# Fitting a helical minibinder to the loops of a reductase-activating protein

Protein loops pose a mixed chemical problem: greasy side chains sit beside exposed backbone groups, so a binder must cover the former without stranding the latter away from hydrogen-bond partners. The site here, made mostly of loops, belonged to the anaerobic ribonucleoside-triphosphate reductase-activating protein from Bacillota.

Target sequence: MTDGKLSIQIAGVVPESVVDGPGLRAVVFFQGCPHHCPGCHNPETWDPRGGQRLSVDEVWRLLRYNPLLSGITLSGGEPLAQPEGALALARKARAAQGNVMIYTGYTWEEILRMPSPVIKELLKITALLVDGPFLEAEKEQRLPFRGSRNQRIIDVQASLGKECPVLWVPNGGIKHGLATGGE

Starting minibinder, 63 residues: ESWIVQNFKAIYELYAKRYPELAKGLPKDYLDGADKMTDEEFEKLARKIIGLLVRLYEEWAAR

A model of the two together, with the target as the first chain:
């Protein structure tokens, strides 16, 4: 898919983040979220008509993607509510040799049951997935890259085709943006 | 150490190894007093260092 003219709703971008995944991340915060988790840090992202409507090419230009970046992080509201836009941005990052990380309020098991060919293509090029809704009762500020204990950091490439997801270990083996997809 | 400090230390070391000439322009003592910083204060420092690295990279790439 080379659809750089595809429109997506976004809440914003952070071109260089040190807190949204391993290494230095370009972050896209999607607009629109069906989960509405109590205590959500970004309730302004819930309304799918909020934020800005931009083309994938425009979002990519706003990121000012460069070789220092380890990869892209798709976050915000719910990236999987706009799966074509998520895939298009992920493909741009892969073409720039960055890896792909996704935050989602869906669980891994819910995602695998989705019949979407677009989401299946997205998973094929995704390195890390943080799955699960934010649960205020499980809040834990000491967890890297997660807000609550129920959320998992899933090594997507290691998990495809398995009965259970393989969890990513952030210590010592941190994957960096120079690694290709599937890390 | 907090995970934010650990994560940034790994980032800094990667770039110091990968781009040693650019790293000469970065502060080397960025961990001084880090144990007395909140996570928010340290993240602000880390973002300043990253901003400098990006500017140094852009100057280098323009040559």

All structures and binding outcomes below were predicted by a model, and none was measured. Each candidate added a few swaps to the running best and was compared with it, and only swaps in a new running best were carried forward.

## 1. N7L/R47I/I50M

On binder helix 1, Asn7 hydrogen-bonded to the backbone of target Val18 and touched Phe145. On helix 3, Arg47 bonded to the backbone of target Glu16, while Ile50 rested against target Glu16 and Leu24. The candidate ranked far lower than the start, and the model could not place it confidently. Losing the backbone hydrogen bonds was a plausible cause.

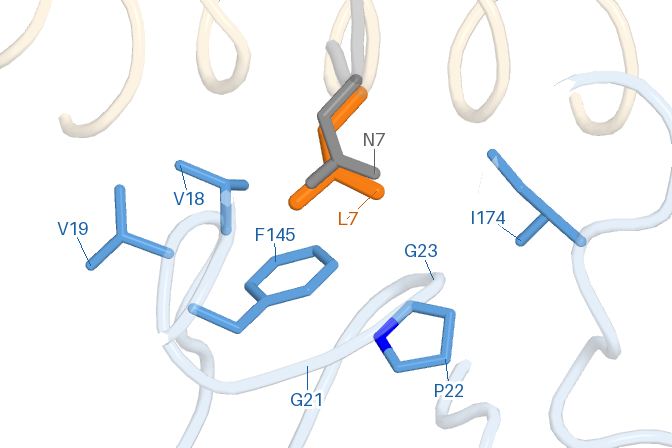
N7L laid onto the earlier pose near target Val18 and Phe145, with the old side chain gray, the new one orange and target residues blue. In every panel, a dashed line is a polar contact in that particular model; the discussion ignores those that don't recur across predictions.

## 2. R47Y/I50V

These swaps replaced the binder's Arg47, bonded to the target's Glu16 backbone, and Ile50, lying against target Glu16 and Leu24. Computed binding went up, making this the running best.

Tyr47 lay against target Ser17 and Val18 and hydrogen-bonded to the Val18 backbone, while Val50 kept isoleucine's partners. Tyrosine probably suited this loop because it can both cover surface and satisfy a backbone group, though neither swap was tested alone.

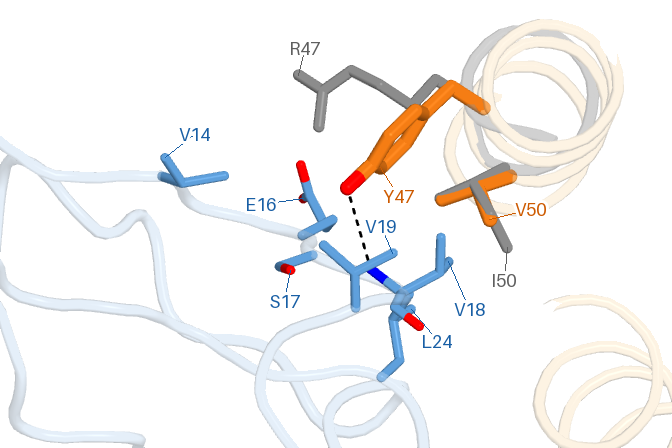
R47Y and I50V beside target Glu16, Ser17, Val18 and Leu24.

## 3. W3M/I11L/Y57V

The binder's Trp3, on helix 1, spanned target Val19 and the loop from Arg142 to Phe145. Ile11 touched target Val18, Gly23 and Leu24, and Tyr57, on helix 3, covered target Pro67 and Leu68. By the model, this candidate was far less likely to bind. No reliable pose emerged, perhaps because both ends of the interface lost an aromatic side chain.

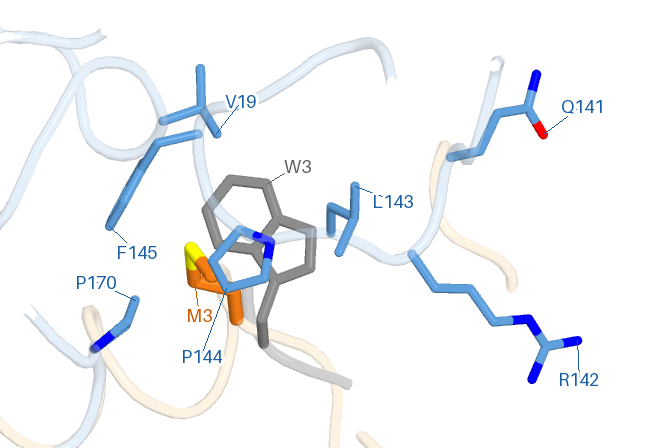
W3M overlaid on the earlier pose, near target Val19, Pro144 and Phe145.

## 4. W3P/A46V/Y57L

Binder Trp3 bridged two target loops, Ala46 on helix 3 grazed target Val18, and Tyr57 covered target Pro67 and Leu68. The ranking fell sharply, and the binder's placement was uncertain. Proline lacks both tryptophan's broad surface and a backbone NH, either of which may have mattered.

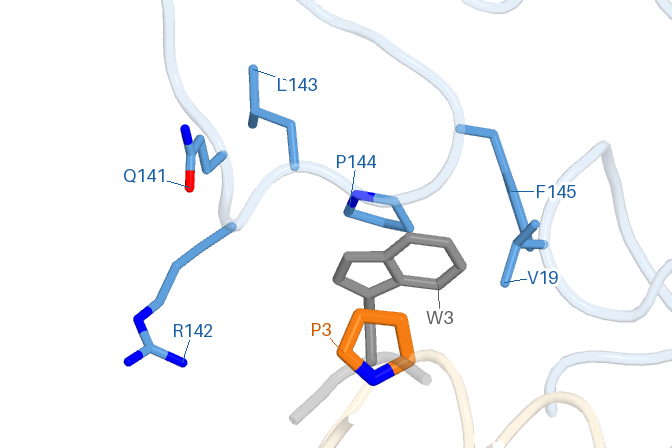
W3P with target Val19 and Gln141 through Phe145.

## 5. W3I/E43F

Binder Trp3 and Glu43, the latter on helix 3, both leaned on target Val19. Computed binding dropped steeply, leaving no trustworthy pose. Isoleucine was probably too small to reach across both loops, although Phe43 could have shared the blame.

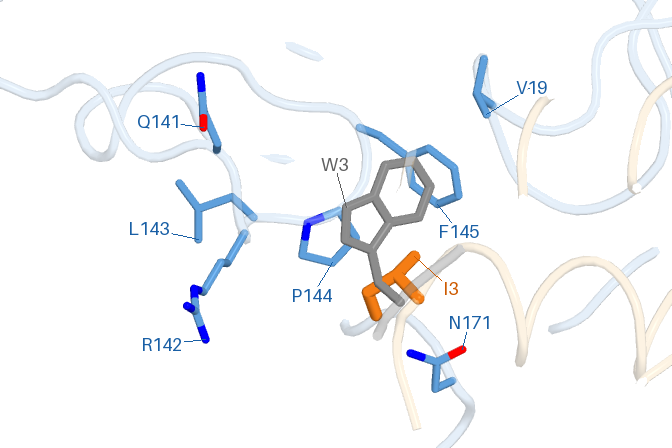
W3I laid onto the earlier pose, beside target Val19 and Phe145.

## 6. W3I/N7Y

Binder Trp3 and Asn7, a helical turn apart, both touched target Phe145, and Asn7 also bonded to the target's Val18 backbone. This pairing ranked far lower and could not be docked with confidence. It likely sacrificed broad packing and a short polar link at once.

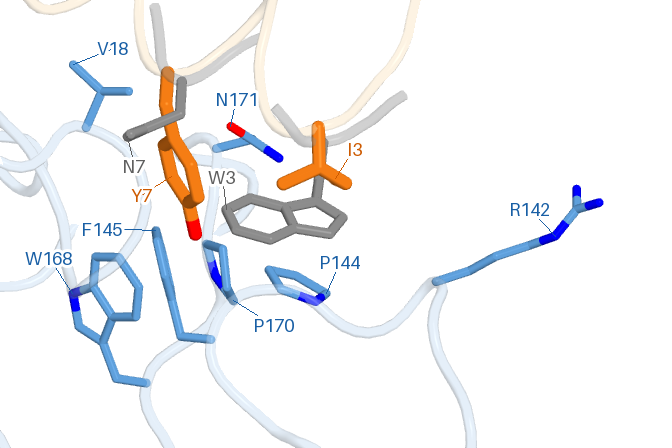
W3I and N7Y overlaid on the earlier pose, with target Val18, Pro144 and Phe145.

## 7. W3F/V50L

The binder's Trp3 lay across target Val19 and Arg142 to Phe145, and its Val50 met target Glu16 and Leu24. The model judged binding much less likely and found no convincing arrangement. A smaller ring may have been insufficient at position 3, or leucine may have fitted poorly at 50.

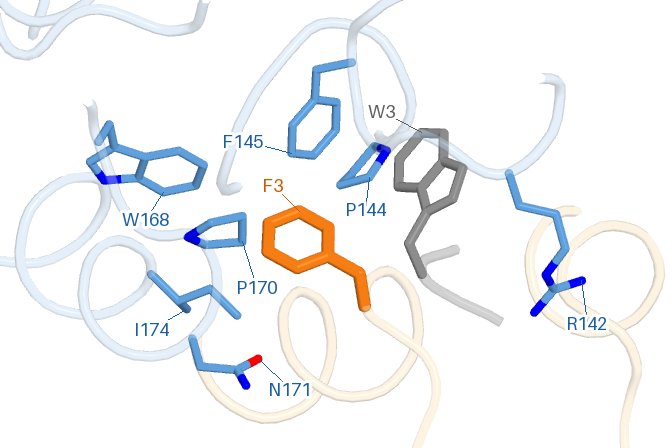
W3F with target Arg142, Pro144, Phe145 and Trp168.

## 8. Y19I/E43L/V50I

Tyr19, in a binder loop, touched target Leu68. Binder Glu43 met target Val19, and Val50 sat against target Glu16 and Leu24. Computed binding went far down. With no dependable pose, contacts could not show which swap was responsible.

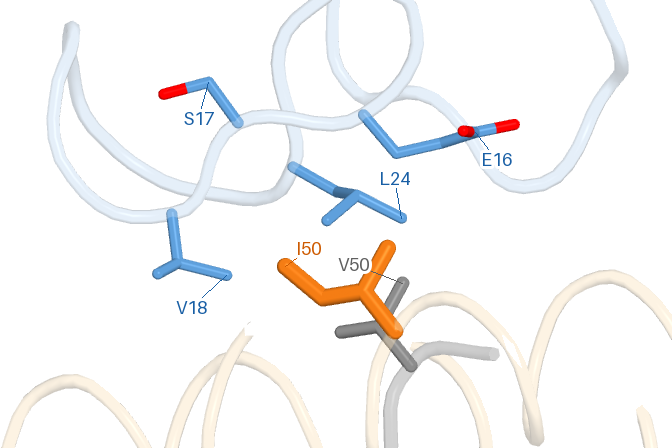
V50I laid onto the earlier pose, near target Glu16 and Leu24.

## 9. Y15K/R18Q/E43D

On binder helix 1, Tyr15 pressed against target Leu68 and bonded to its backbone, while Arg18 brushed target Pro67. Binder Glu43 touched target Val19. The candidate landed far below the running best, its pose unresolved. Lysine and aspartate probably made poor covers for leucine and valine.

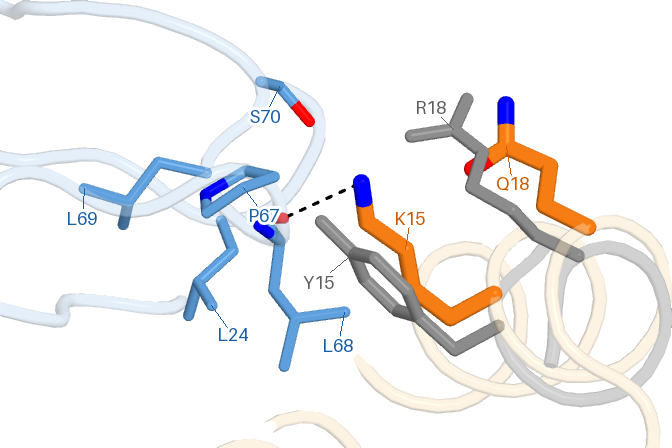
Y15K and R18Q with target Leu24 and Pro67 through Ser70.

## 10. Q6S/Y57V

Gln6, on binder helix 1, only skimmed target Asn171, whereas Tyr57 lay on target Pro67 and Leu68. Predicted binding fell a long way, and no pose was reliable. Losing the tyrosine ring seemed the likelier cause, given how little Gln6 touched.

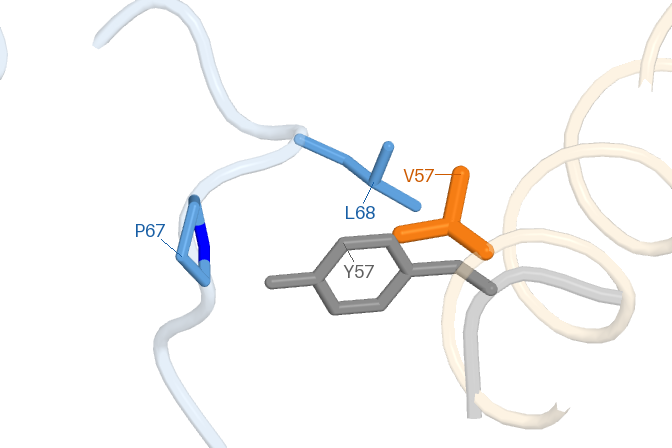
Y57V overlaid on the earlier pose, beside target Pro67 and Leu68.

## 11. R18F/L53D

Binder Arg18 lightly touched target Pro67, and Leu53, on helix 3, nestled against target Leu68. This candidate was much less likely to bind, by the model, which gave it no firm placement. Aspartate may have put a charge where shedding water was costly.

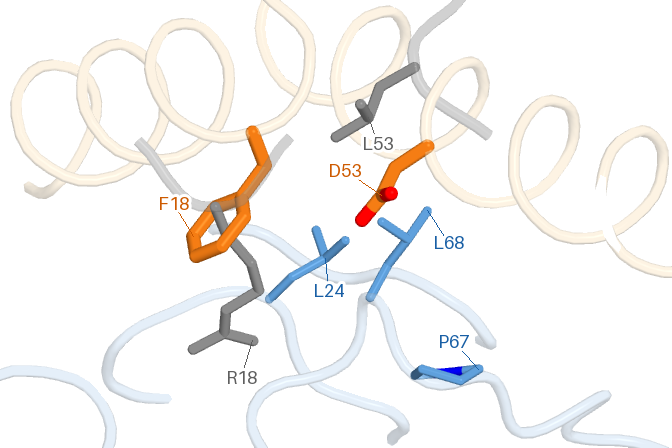
R18F and L53D laid onto the earlier pose, near target Pro67 and Leu68.

## 12. L14K/E43L

Leu14, on binder helix 1, scarcely reached target Ser70, and Glu43 rested on target Val19. The candidate ranked higher and became the running best.

Lys14 hydrogen-bonded to target Ser70, and Leu43 kept the contact with target Val19. Both plausibly matched their partners better, polar with polar and greasy with greasy. Since E43L also appeared in candidate 8, that drop probably came from Y19I or V50I.

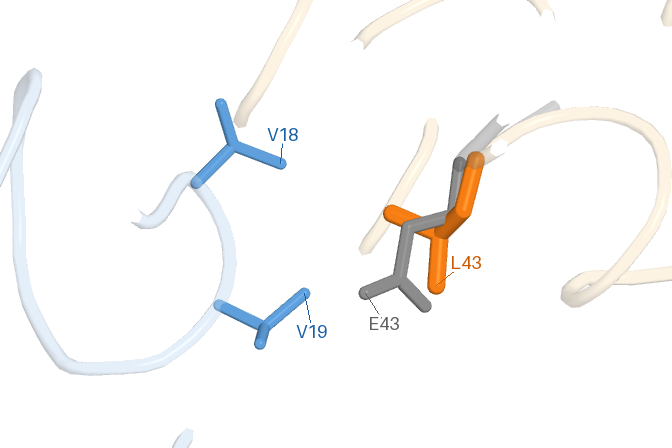
E43L beside target Val18 and Val19.

## 13. Y15F/L53M/R55K

Binder Tyr15 touched target Leu24 and Leu68 and bonded to the Leu68 backbone. On helix 3, Leu53 also met target Leu68, while Arg55 had no lasting target contact. Computed binding rose, and this took over as the running best.

Phe15 stayed against target Leu68 without the hydrogen bond, Met53 only grazed that leucine, and Lys55 found no steady partner. Elsewhere, binder Asn7 gained bonds to the backbones of target Gly21 and Gly23 and a contact with Pro22. Binder Trp3 lost target Arg142, and Lys14 lost its bond to target Ser70. Better seating of Asn7 may have outweighed the losses, but no single swap could be credited.

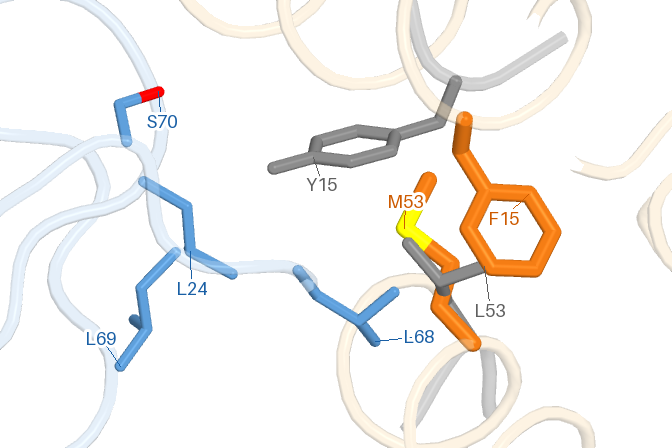
Y15F and L53M with target Leu24 and Leu68.

## 14. F15Y/Y19F/L43Y

Binder Phe15 and Tyr19 both touched target Leu68, and Leu43 covered target Val18 and Val19. The result ranked far lower. Tyr15 and Phe19 still met target Leu68, but Tyr43 reached only Val19. Binder Ile4 and Phe8 also lost target Val19 and Val18, respectively, suggesting that the bulkier Tyr43 disturbed packing around the valines.

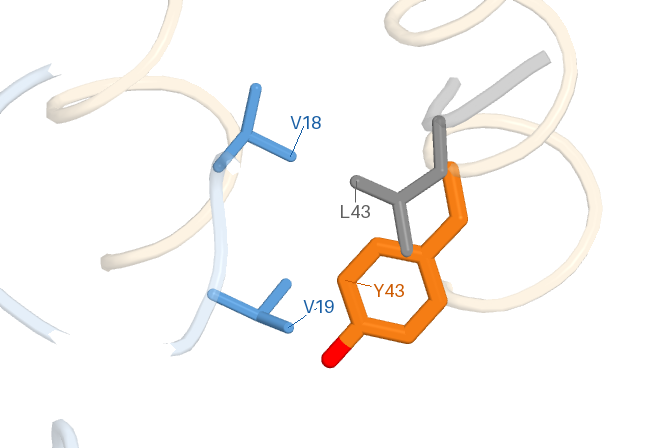
L43Y beside target Val18 and Val19.

## 15. N7Y/M53L

Binder Asn7 bonded to the backbones of target Val18, Gly21 and Gly23, while Met53 brushed target Leu68. Modelled binding dropped heavily, with no credible pose. Leucine had been tolerated at 53 before, so suspicion fell on Tyr7, which could hardly reproduce a compact amide's hydrogen bonds.

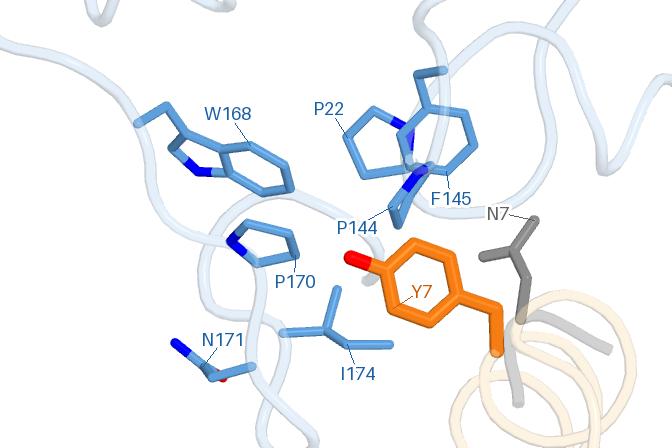
N7Y with target Pro22, Pro144 and Phe145.

## 16. F8H/K14R/F15M

Along binder helix 1, Phe8 touched target Val18, Lys14 skimmed target Ser70, and Phe15 met target Leu68. The model rated this candidate far less likely to bind. The binder shifted, and none of the new residues held a steady target contact. Binder Ile4 lost target Val19, and Leu43 lost target Val18. The phenylalanines may have helped hold the helix in position.

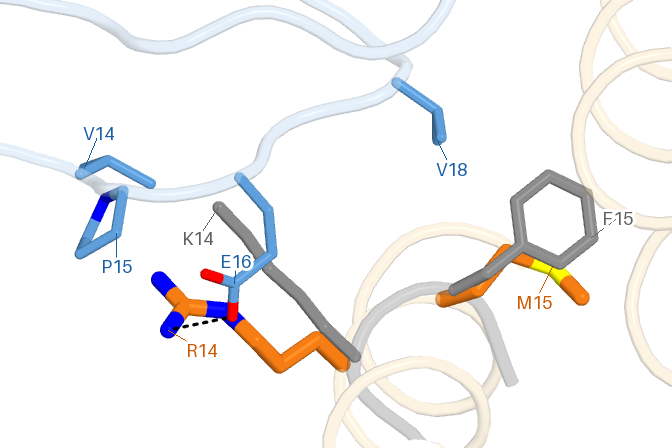
K14R and F15M, with the old binder laid onto the new pose, near target Val14, Pro15, Glu16 and Val18.

## What this target wants from a binder

The best design overall was candidate 13, carrying L14K/Y15F/E43L/R47Y/I50V/L53M/R55K. It ranked far above the start, with a confidently predicted interface.

Final sequence: ESWIVQNFKAIYEKFAKRYPELAKGLPKDYLDGADKMTDEEFLKLAYKIVGLMVKLYEEWAAR

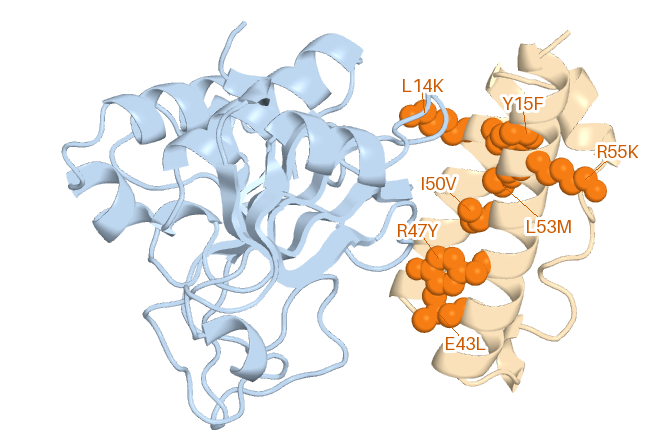
The final complex, with the target pale blue, the binder pale orange and side chains that differ from the start as orange spheres.

Because swaps always came in groups, preferences at single positions are inferences. Around target Val18 and Val19, the predictions favor a hydrophobic cover of binder Ile4, Phe8, Ile11 and Leu43, with Trp3 reaching across to target Leu143, Pro144 and Phe145. They also favor partners for the target backbone around Val18: a small amide at binder position 7 and tyrosine at 47. Compact valines at 50 and 54 sit against target Glu16.

At target Pro67 and Leu68, the predictions favor rings at binder positions 15, 19 and 57, with Arg18 bonding to the target's Pro67 backbone. They argue against shrinking Trp3 or Tyr57, replacing Asn7 with a bulky side chain, putting a ring at 43, or placing a charge at 15 or 53 beside target Leu68.